Tuning a minibinder against a PadR family regulator

The target was a Bacillota protein containing a PadR transcription regulator N-terminal domain: MIPSQMLKGVLEAAILKIIDNEETYAYLISQKLEEYGFGQISEGTIYPIILRLQKNKYIIGKSRPSPSGPKRKYYNLTDEGKIYLNEFKENWSKLNEAFYKLFTENDKEENNE

The starting design was a helical minibinder of 93 residues: GVPRLRKELDEIAGLVRSGEITPEEALDFIEEFAVDLEQQVRNGQQKDPQALREMRRLLLEAGLQAFRFLPESAPQEARDRFRAFLRYAQRQQ

This is the structural model for those sequences.
């Protein structure tokens, strides 16, 4: 179970990547996050993130009617969203490499040489 | 089920009270839960009539609560949208 403070900086990018893979909606995003191992993330946690992504113009939402009347909002990435996601991937790769070196440095470091 | 829906709707209500989301944004998510519920009924995943009635009541209450936070300055379109949902939710009772 990943601590919420650890997720705070990365959950936004995870949601963006899920939307990049296919047009989707909030309930499915929640299910996908669980499938990938981010844990059970409630829709109430996801909603503010989705709204921020929309405000920043990284995603767009389009409402589609249902047979019963209420509407469901489907999300897609914008060009700006794809750029932001690619930048995150590059930075995450750098961070991961830095941590890998840090976590293994003592185990593989040769004394004096 | 009923406890999970109540928890999600309580979280939405809290977000409206804190000003983190607007009442219109809350209605988007309330409608999403209504769509999910109707899909569960259609697919045979929700079969308990008593639970279904309670979940429909919770959705109506959530819509009413969010509507009360809609400011007087809000556009008429927002009010019309809320009234349309409330009519839908009332019919489900």
């Amino acid at each position: 179970m990943i601590p919420s403070q650890m997720l705070k900086g990365v959950l936004e990018a995870a949601i963006l990547k899920i939307i990049d893979n296919e047009e989707t909606y909030a309930y499915l995003i929640s299910q996908k996050l669980e499938e990938y191992g981010f844990g059970q993330i409630s829709e109430g946690t996801i909603y503010p993130i989705i709204l921020r992504l929309q405000k920043n113009k990284y995603i767009i939402g389009k409402s589609r009617p249902s047979p019963s009347g209420p509407k469901r909002k489907y999300y897609n990435l914008t060009d700006e969203g794809k750029i932001y996601l690619n930048e995150f991937k590059e930075n995450w790769s750098k961070l991961n490499e830095a941590f890998y070196k840090l976590f293994t440095e003592n185990d593989k470091e040769e004394n004096n040489e | 089920g009923v406890p999970r829906l109540r928890k999600e709707l309580d979280e939405i209500a809290g977000l409206v009270r804190s000003g983190e989301i607007t009442p219109e944004e809350a209605l988007d998510f309330i409608e999403e839960f209504a769509v999910d519920l109707e899909q569960q009924v259609r697919n045979g995943q929700q079969k308990d009539p008593q639970a279904l009635r309670e979940m429909r009541r919770l959705l109506l209450e959530a819509g009413l609560q969010a509507f009360r936070f809609l400011p007087e300055s809000a556009p008429q379109e927002a009010r019309d949208r809320f009234r349309a949902f409330l009519r839908y939710a009332q019919r489900q009772q």

The site had two main parts. A target helix presented the acidic Glu43, followed by a hydrophobic patch of Tyr47, Pro48 and Leu51. A stretch of target strand ran from Ser66 through Pro70 to the basic Lys71, Arg72 and Lys73, with Tyr27 nearby. The binder laid its second helix across both parts, flanked by its first and fourth.

Nothing here was measured: the structures were computed, and every binding outcome was inferred from them. Each mutant was built on and compared with the best binder so far, called the template.

The first substitution was Glu32Gly, in the second helix. The glutamate had hydrogen bonded to the backbone of target Ala26 and leaned on Arg72, while sitting close to target Glu43. Predicted binding improved, and the mutant became the template. Glycine only grazed target Lys71 and Arg72, so relief from charge repulsion or crowding probably outweighed the lost contacts.

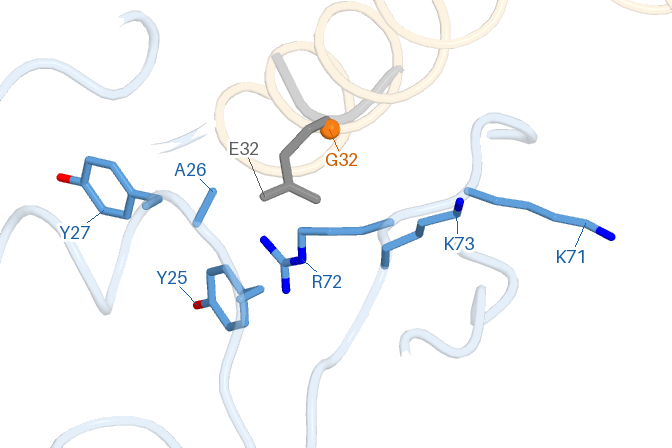
Glu32Gly is shown with the old side chain in gray, the new residue in orange, and target residues including Ala26, Lys71 and Arg72 in blue. The close-ups each come from a single predicted structure, whose polar contacts are dashed; the text counts only contacts that most of the models share.

Glu31Val replaced a residue that rested on target Pro70 and hydrogen bonded to the backbone of Lys71. With this substitution, the target was predicted to find the binder a far looser partner. No reliable bound arrangement emerged. Valine's side chain cannot hydrogen bond, which may have been the cause.

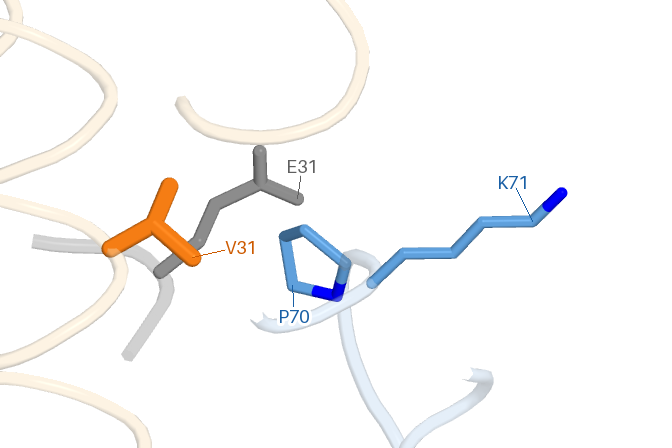
Glu31Val is shown beside target Pro70 and Lys71.

Val35Asp changed a side chain nestled among target Ser66, Pro70, Lys71 and Arg72. In this mutant, modelled recognition was far poorer, and the binder could not be placed with confidence. Despite the basic neighbors, the spot was probably too enclosed for a charge that prefers water.

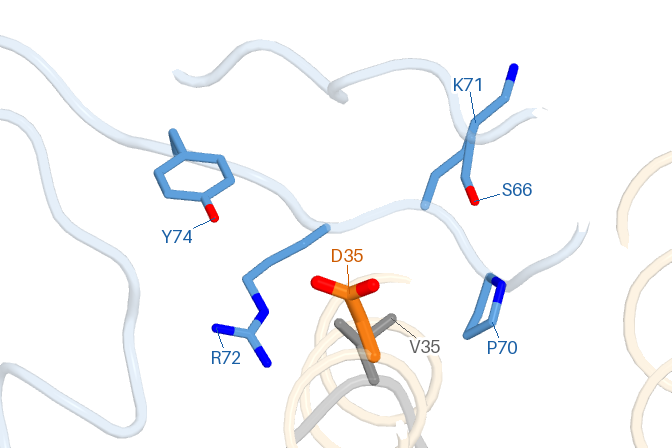
Val35Asp is shown among target Ser66, Pro70, Lys71 and Arg72.

Glu25 lay against target Leu51, and its backbone hydrogen bonded to target Tyr47. The predicted consequence of Glu25Tyr was much weaker binding. Tyrosine still met Leu51, but that hydrogen bond disappeared, as did one from binder Glu8 to the backbone of target Gly44. The bulky ring may have shifted the binder.

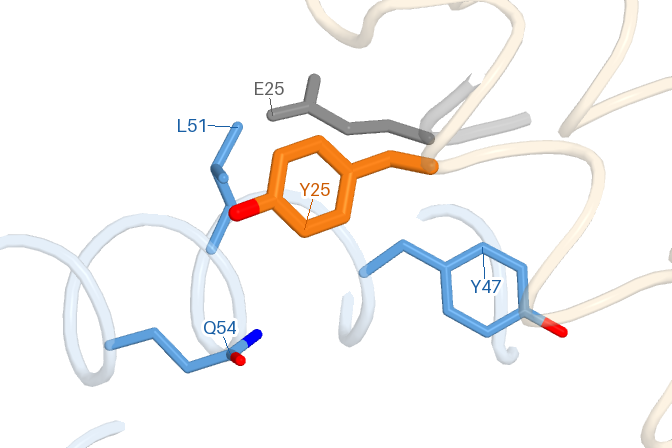
Glu25Tyr is shown with target Tyr47, Leu51 and Gln54.

Ile21Tyr and Phe85Ala came together. Ile21, in a loop, had touched target Leu51, and Phe85, in the fourth helix, target Pro70. The pair made a far looser predicted partner, with no dependable pose. Crowding by tyrosine or a cavity left by alanine could have been responsible.

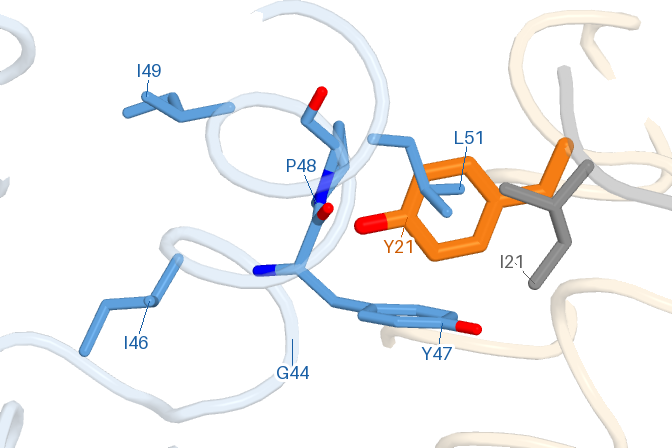
Ile21Tyr is shown near target Tyr47, Pro48 and Leu51, with the mutant laid onto the template's pose.

Gln40Phe altered a second-helix residue that only brushed target Tyr27. Computed recognition was better, and this mutant became the template. Phenylalanine packed against Tyr27, suggesting that contact between the aromatic rings usefully extended the interface.

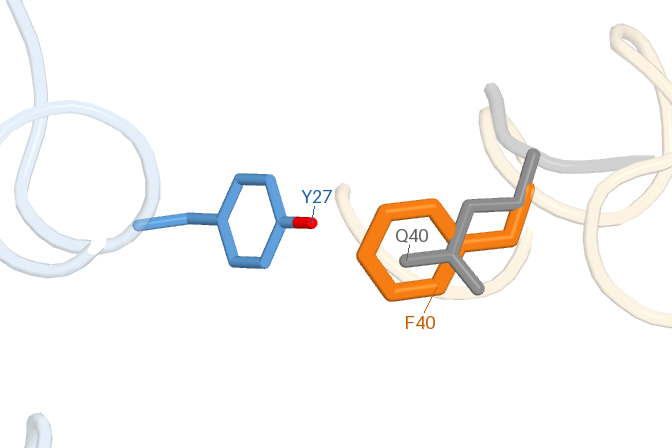
Gln40Phe is shown beside target Tyr27.

Leu15, in the first helix, sat on target Pro48. With Leu15His, predicted binding held about level, and the template stayed. Histidine kept the contact, while binder Glu11 and Ile12 gained packing on target Gly44 and Tyr47, respectively. A ring apparently covered the proline about as well as leucine.

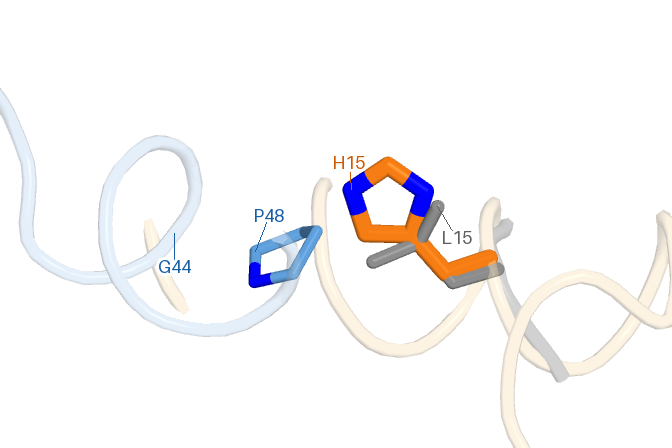
Leu15His is shown with target Gly44 and Pro48.

Phe40Tyr changed the ring lying on target Tyr27, and Arg91Leu a fourth-helix residue that skimmed target Ser68. Together they were predicted to give the target a looser partner. Neither new residue kept a consistent target contact. Losing the ring packing was a plausible cause, though the substitutions were not tested separately.

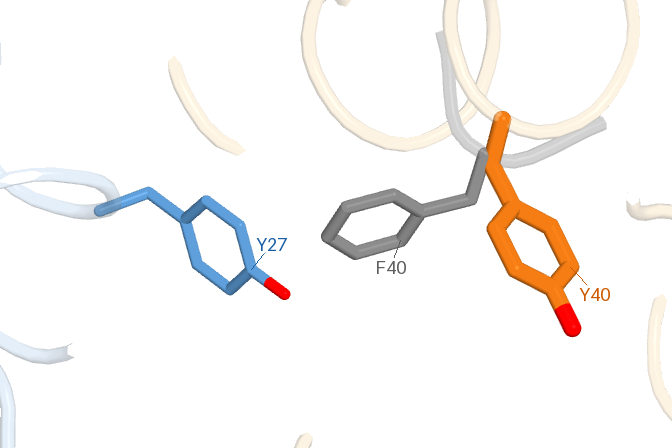
Phe40Tyr is shown beside target Tyr27.

Glu8Ala was paired with Phe29Tyr. Glu8, in the first helix, had touched target Ser42 and Glu43, bonding to the latter's backbone despite their like charges, and Phe29 had rested on target Tyr47. Modelled recognition was essentially intact, and the template was kept. Ala8 touched target Glu43, while Tyr29 hydrogen bonded to it and contacted target Ala26 and Tyr47. Binder Arg4 and Glu11 gained polar contacts, but Phe40 left target Tyr27, so gains and losses may have cancelled.

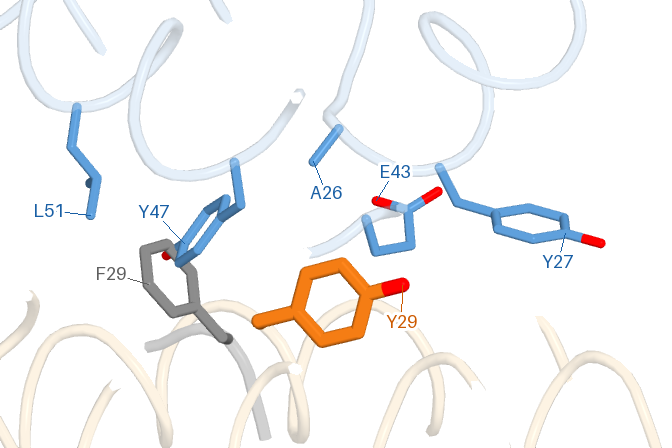
Phe29Tyr is shown among target Ala26, Glu43 and Tyr47.

Asp28, in the second helix, formed a salt bridge with target Lys73. For Asp28Asn, the prediction was that binding worsened. Asparagine still lay against the lysine, without the bridge. Because the two side chains are nearly the same shape, the charge was probably what mattered.

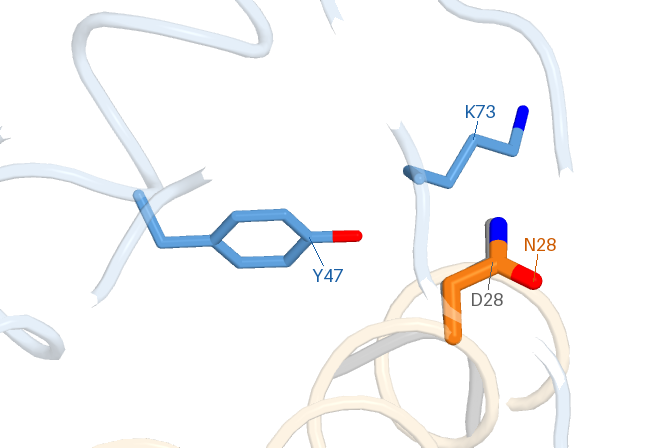
Asp28Asn is shown with target Tyr47 and Lys73.

Leu15Ala and Gln39Tyr replaced the leucine on target Pro48 and a second-helix glutamine that hydrogen bonded to target Arg72. With both built in, the binder was expected to be a far looser partner. Neither replacement steadily reached the target. Alanine was probably too short and tyrosine poorly placed, but their shares of the loss were unclear.

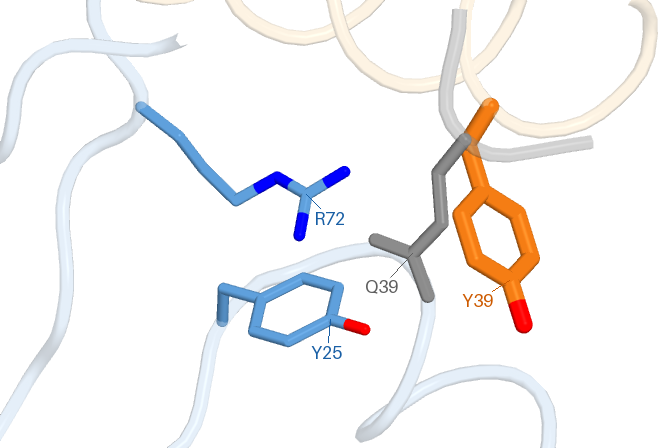
Gln39Tyr is shown with target Tyr25 and Arg72.

Phe29Trp and Val35Asn changed the ring on target Tyr47 and the valine tucked against the target strand. In this mutant, predicted recognition was poorer. Tryptophan spread over target Gly44, Tyr47, Pro48 and Leu51, and asparagine hydrogen bonded to target Ser66 and the backbone of Pro70 and Lys71. Binder Glu8, however, lost its contact with target Ser42 and its bond to Glu43. The new contacts may not have repaid that shift or the cost of burying a polar group.

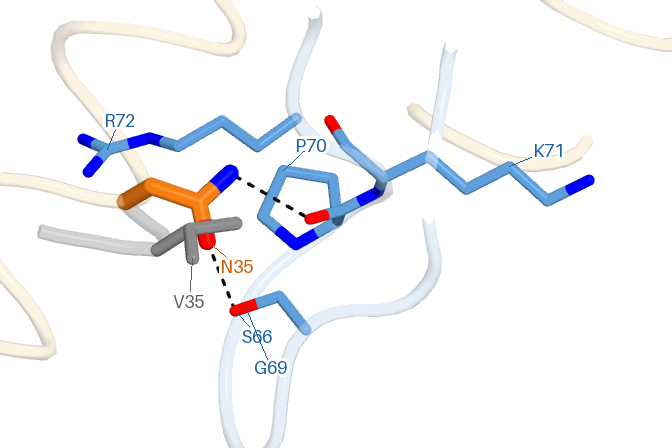
Val35Asn is shown among target Ser66, Pro70, Lys71 and Arg72.

Glu38 hydrogen bonded to target Ser68, and Phe40 lay on target Tyr27. When Glu38Val and Phe40Glu were combined, computed binding worsened sharply. Valine made no lasting contact, glutamate hardly reached Tyr27, and binder Val35 and Tyr88 lost target Ser66 and Ser68, respectively. Either substitution could have loosened this end of the interface.

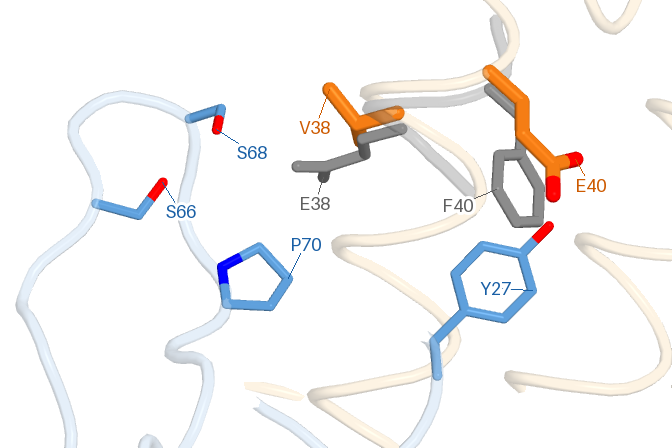
Glu38Val and Phe40Glu are shown with target Tyr27, Ser66, Ser68 and Pro70.

Glu8Ala appeared again, now with Phe33Lys in the second helix. Both original residues had pressed against target Glu43. The target was predicted to find this mutant a tighter partner, and it became the template. Lys33 formed a salt bridge with Glu43, while Ala8 made only glancing contact. Binder Glu11 and Ile12 gained packing, and Gly32 formed a backbone-to-backbone hydrogen bond with target Lys71. Removing a like charge and adding an opposite one probably suited Glu43, though neither substitution was tried alone.

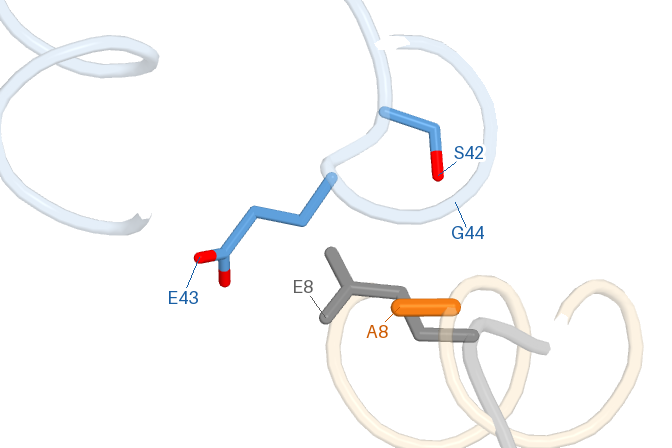
Glu8Ala is shown beside target Ser42, Glu43 and Gly44.

Ile12Met was combined with Asp36His. Ile12 had touched target Tyr47, while Asp36, in the second helix, lay on target Tyr27 near Glu43 and formed a salt bridge with Arg72. Modelled recognition was poorer. Methionine kept its contact and histidine hydrogen bonded to Tyr27, but the bridge vanished, along with the bonds from binder Glu31 and Gly32 to target Lys71. Those losses plausibly outweighed the added packing elsewhere.

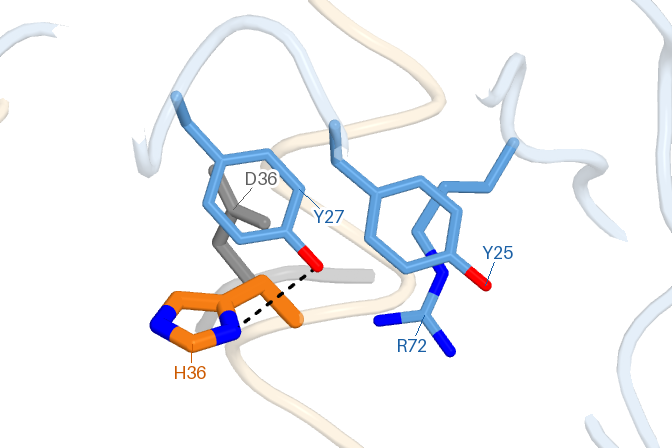
Asp36His is shown with target Tyr25, Tyr27 and Arg72.

Asp36Glu lengthened the side chain that bridged to target Arg72 while keeping its charge. Predicted binding worsened. Glutamate touched target Tyr27 but made no bridge, and binder Lys33 lost its packing on target Glu43. The acid's exact placement seemed to matter.

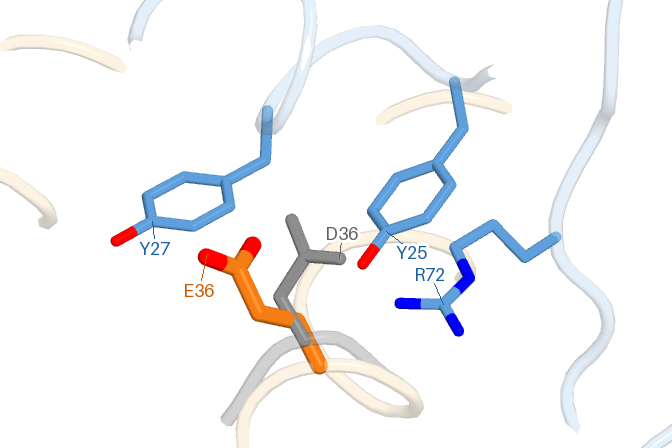
Asp36Glu is shown with target Tyr25, Tyr27 and Arg72.

Asp36Ala removed the same acid from beside target Arg72 and Glu43. This made the binder a looser predicted partner. Alanine still touched target Tyr27, but the bridge, the bonds to target Lys71 and the packing of binder Lys33 on Glu43 were gone. Pairing with Arg72 was apparently worth the nearby repulsion.

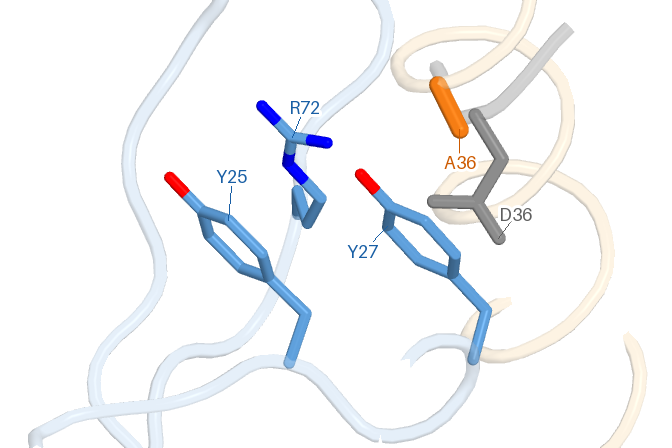
Asp36Ala is shown with target Tyr25, Tyr27 and Arg72.

The best design carried Glu8Ala, Glu32Gly, Phe33Lys and Gln40Phe. It had a confidently modelled interface and was predicted to bind far better than the start.

Its sequence was: GVPRLRKALDEIAGLVRSGEITPEEALDFIEGKAVDLEQFVRNGQQKDPQALREMRRLLLEAGLQAFRFLPESAPQEARDRFRAFLRYAQRQQ

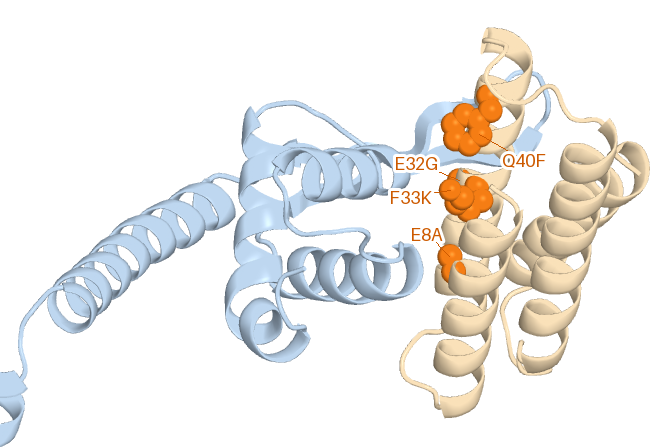
The final complex is shown with the target in pale blue, the binder in pale orange, and side chains that differ from the start as orange spheres.

Overall, the predictions favored a second helix whose charges matched the target locally: Asp28 for target Lys73, Asp36 for target Arg72, and Lys33, accompanied by Ala8, for target Glu43. Along the target strand, they favored a tiny Gly32, a hydrogen-bonding Glu31 and a compact, nonpolar Val35, with Phe40 reaching to target Tyr27. Paired substitutions gave less direct support for keeping the binder's polar Glu38 and Gln39.

Over the target's hydrophobic patch, the preferred design kept nonpolar side chains at binder positions 12, 15, 21 and 29, though His15 was tolerated, as was Tyr29 alongside Ala8. The predictions argued against tyrosine at binder position 25, aspartate at 35, neutralizing the acid at 28 or 36, and even lengthening the one at 36. Extra contacts that disturbed existing ones were no guarantee of better predicted binding.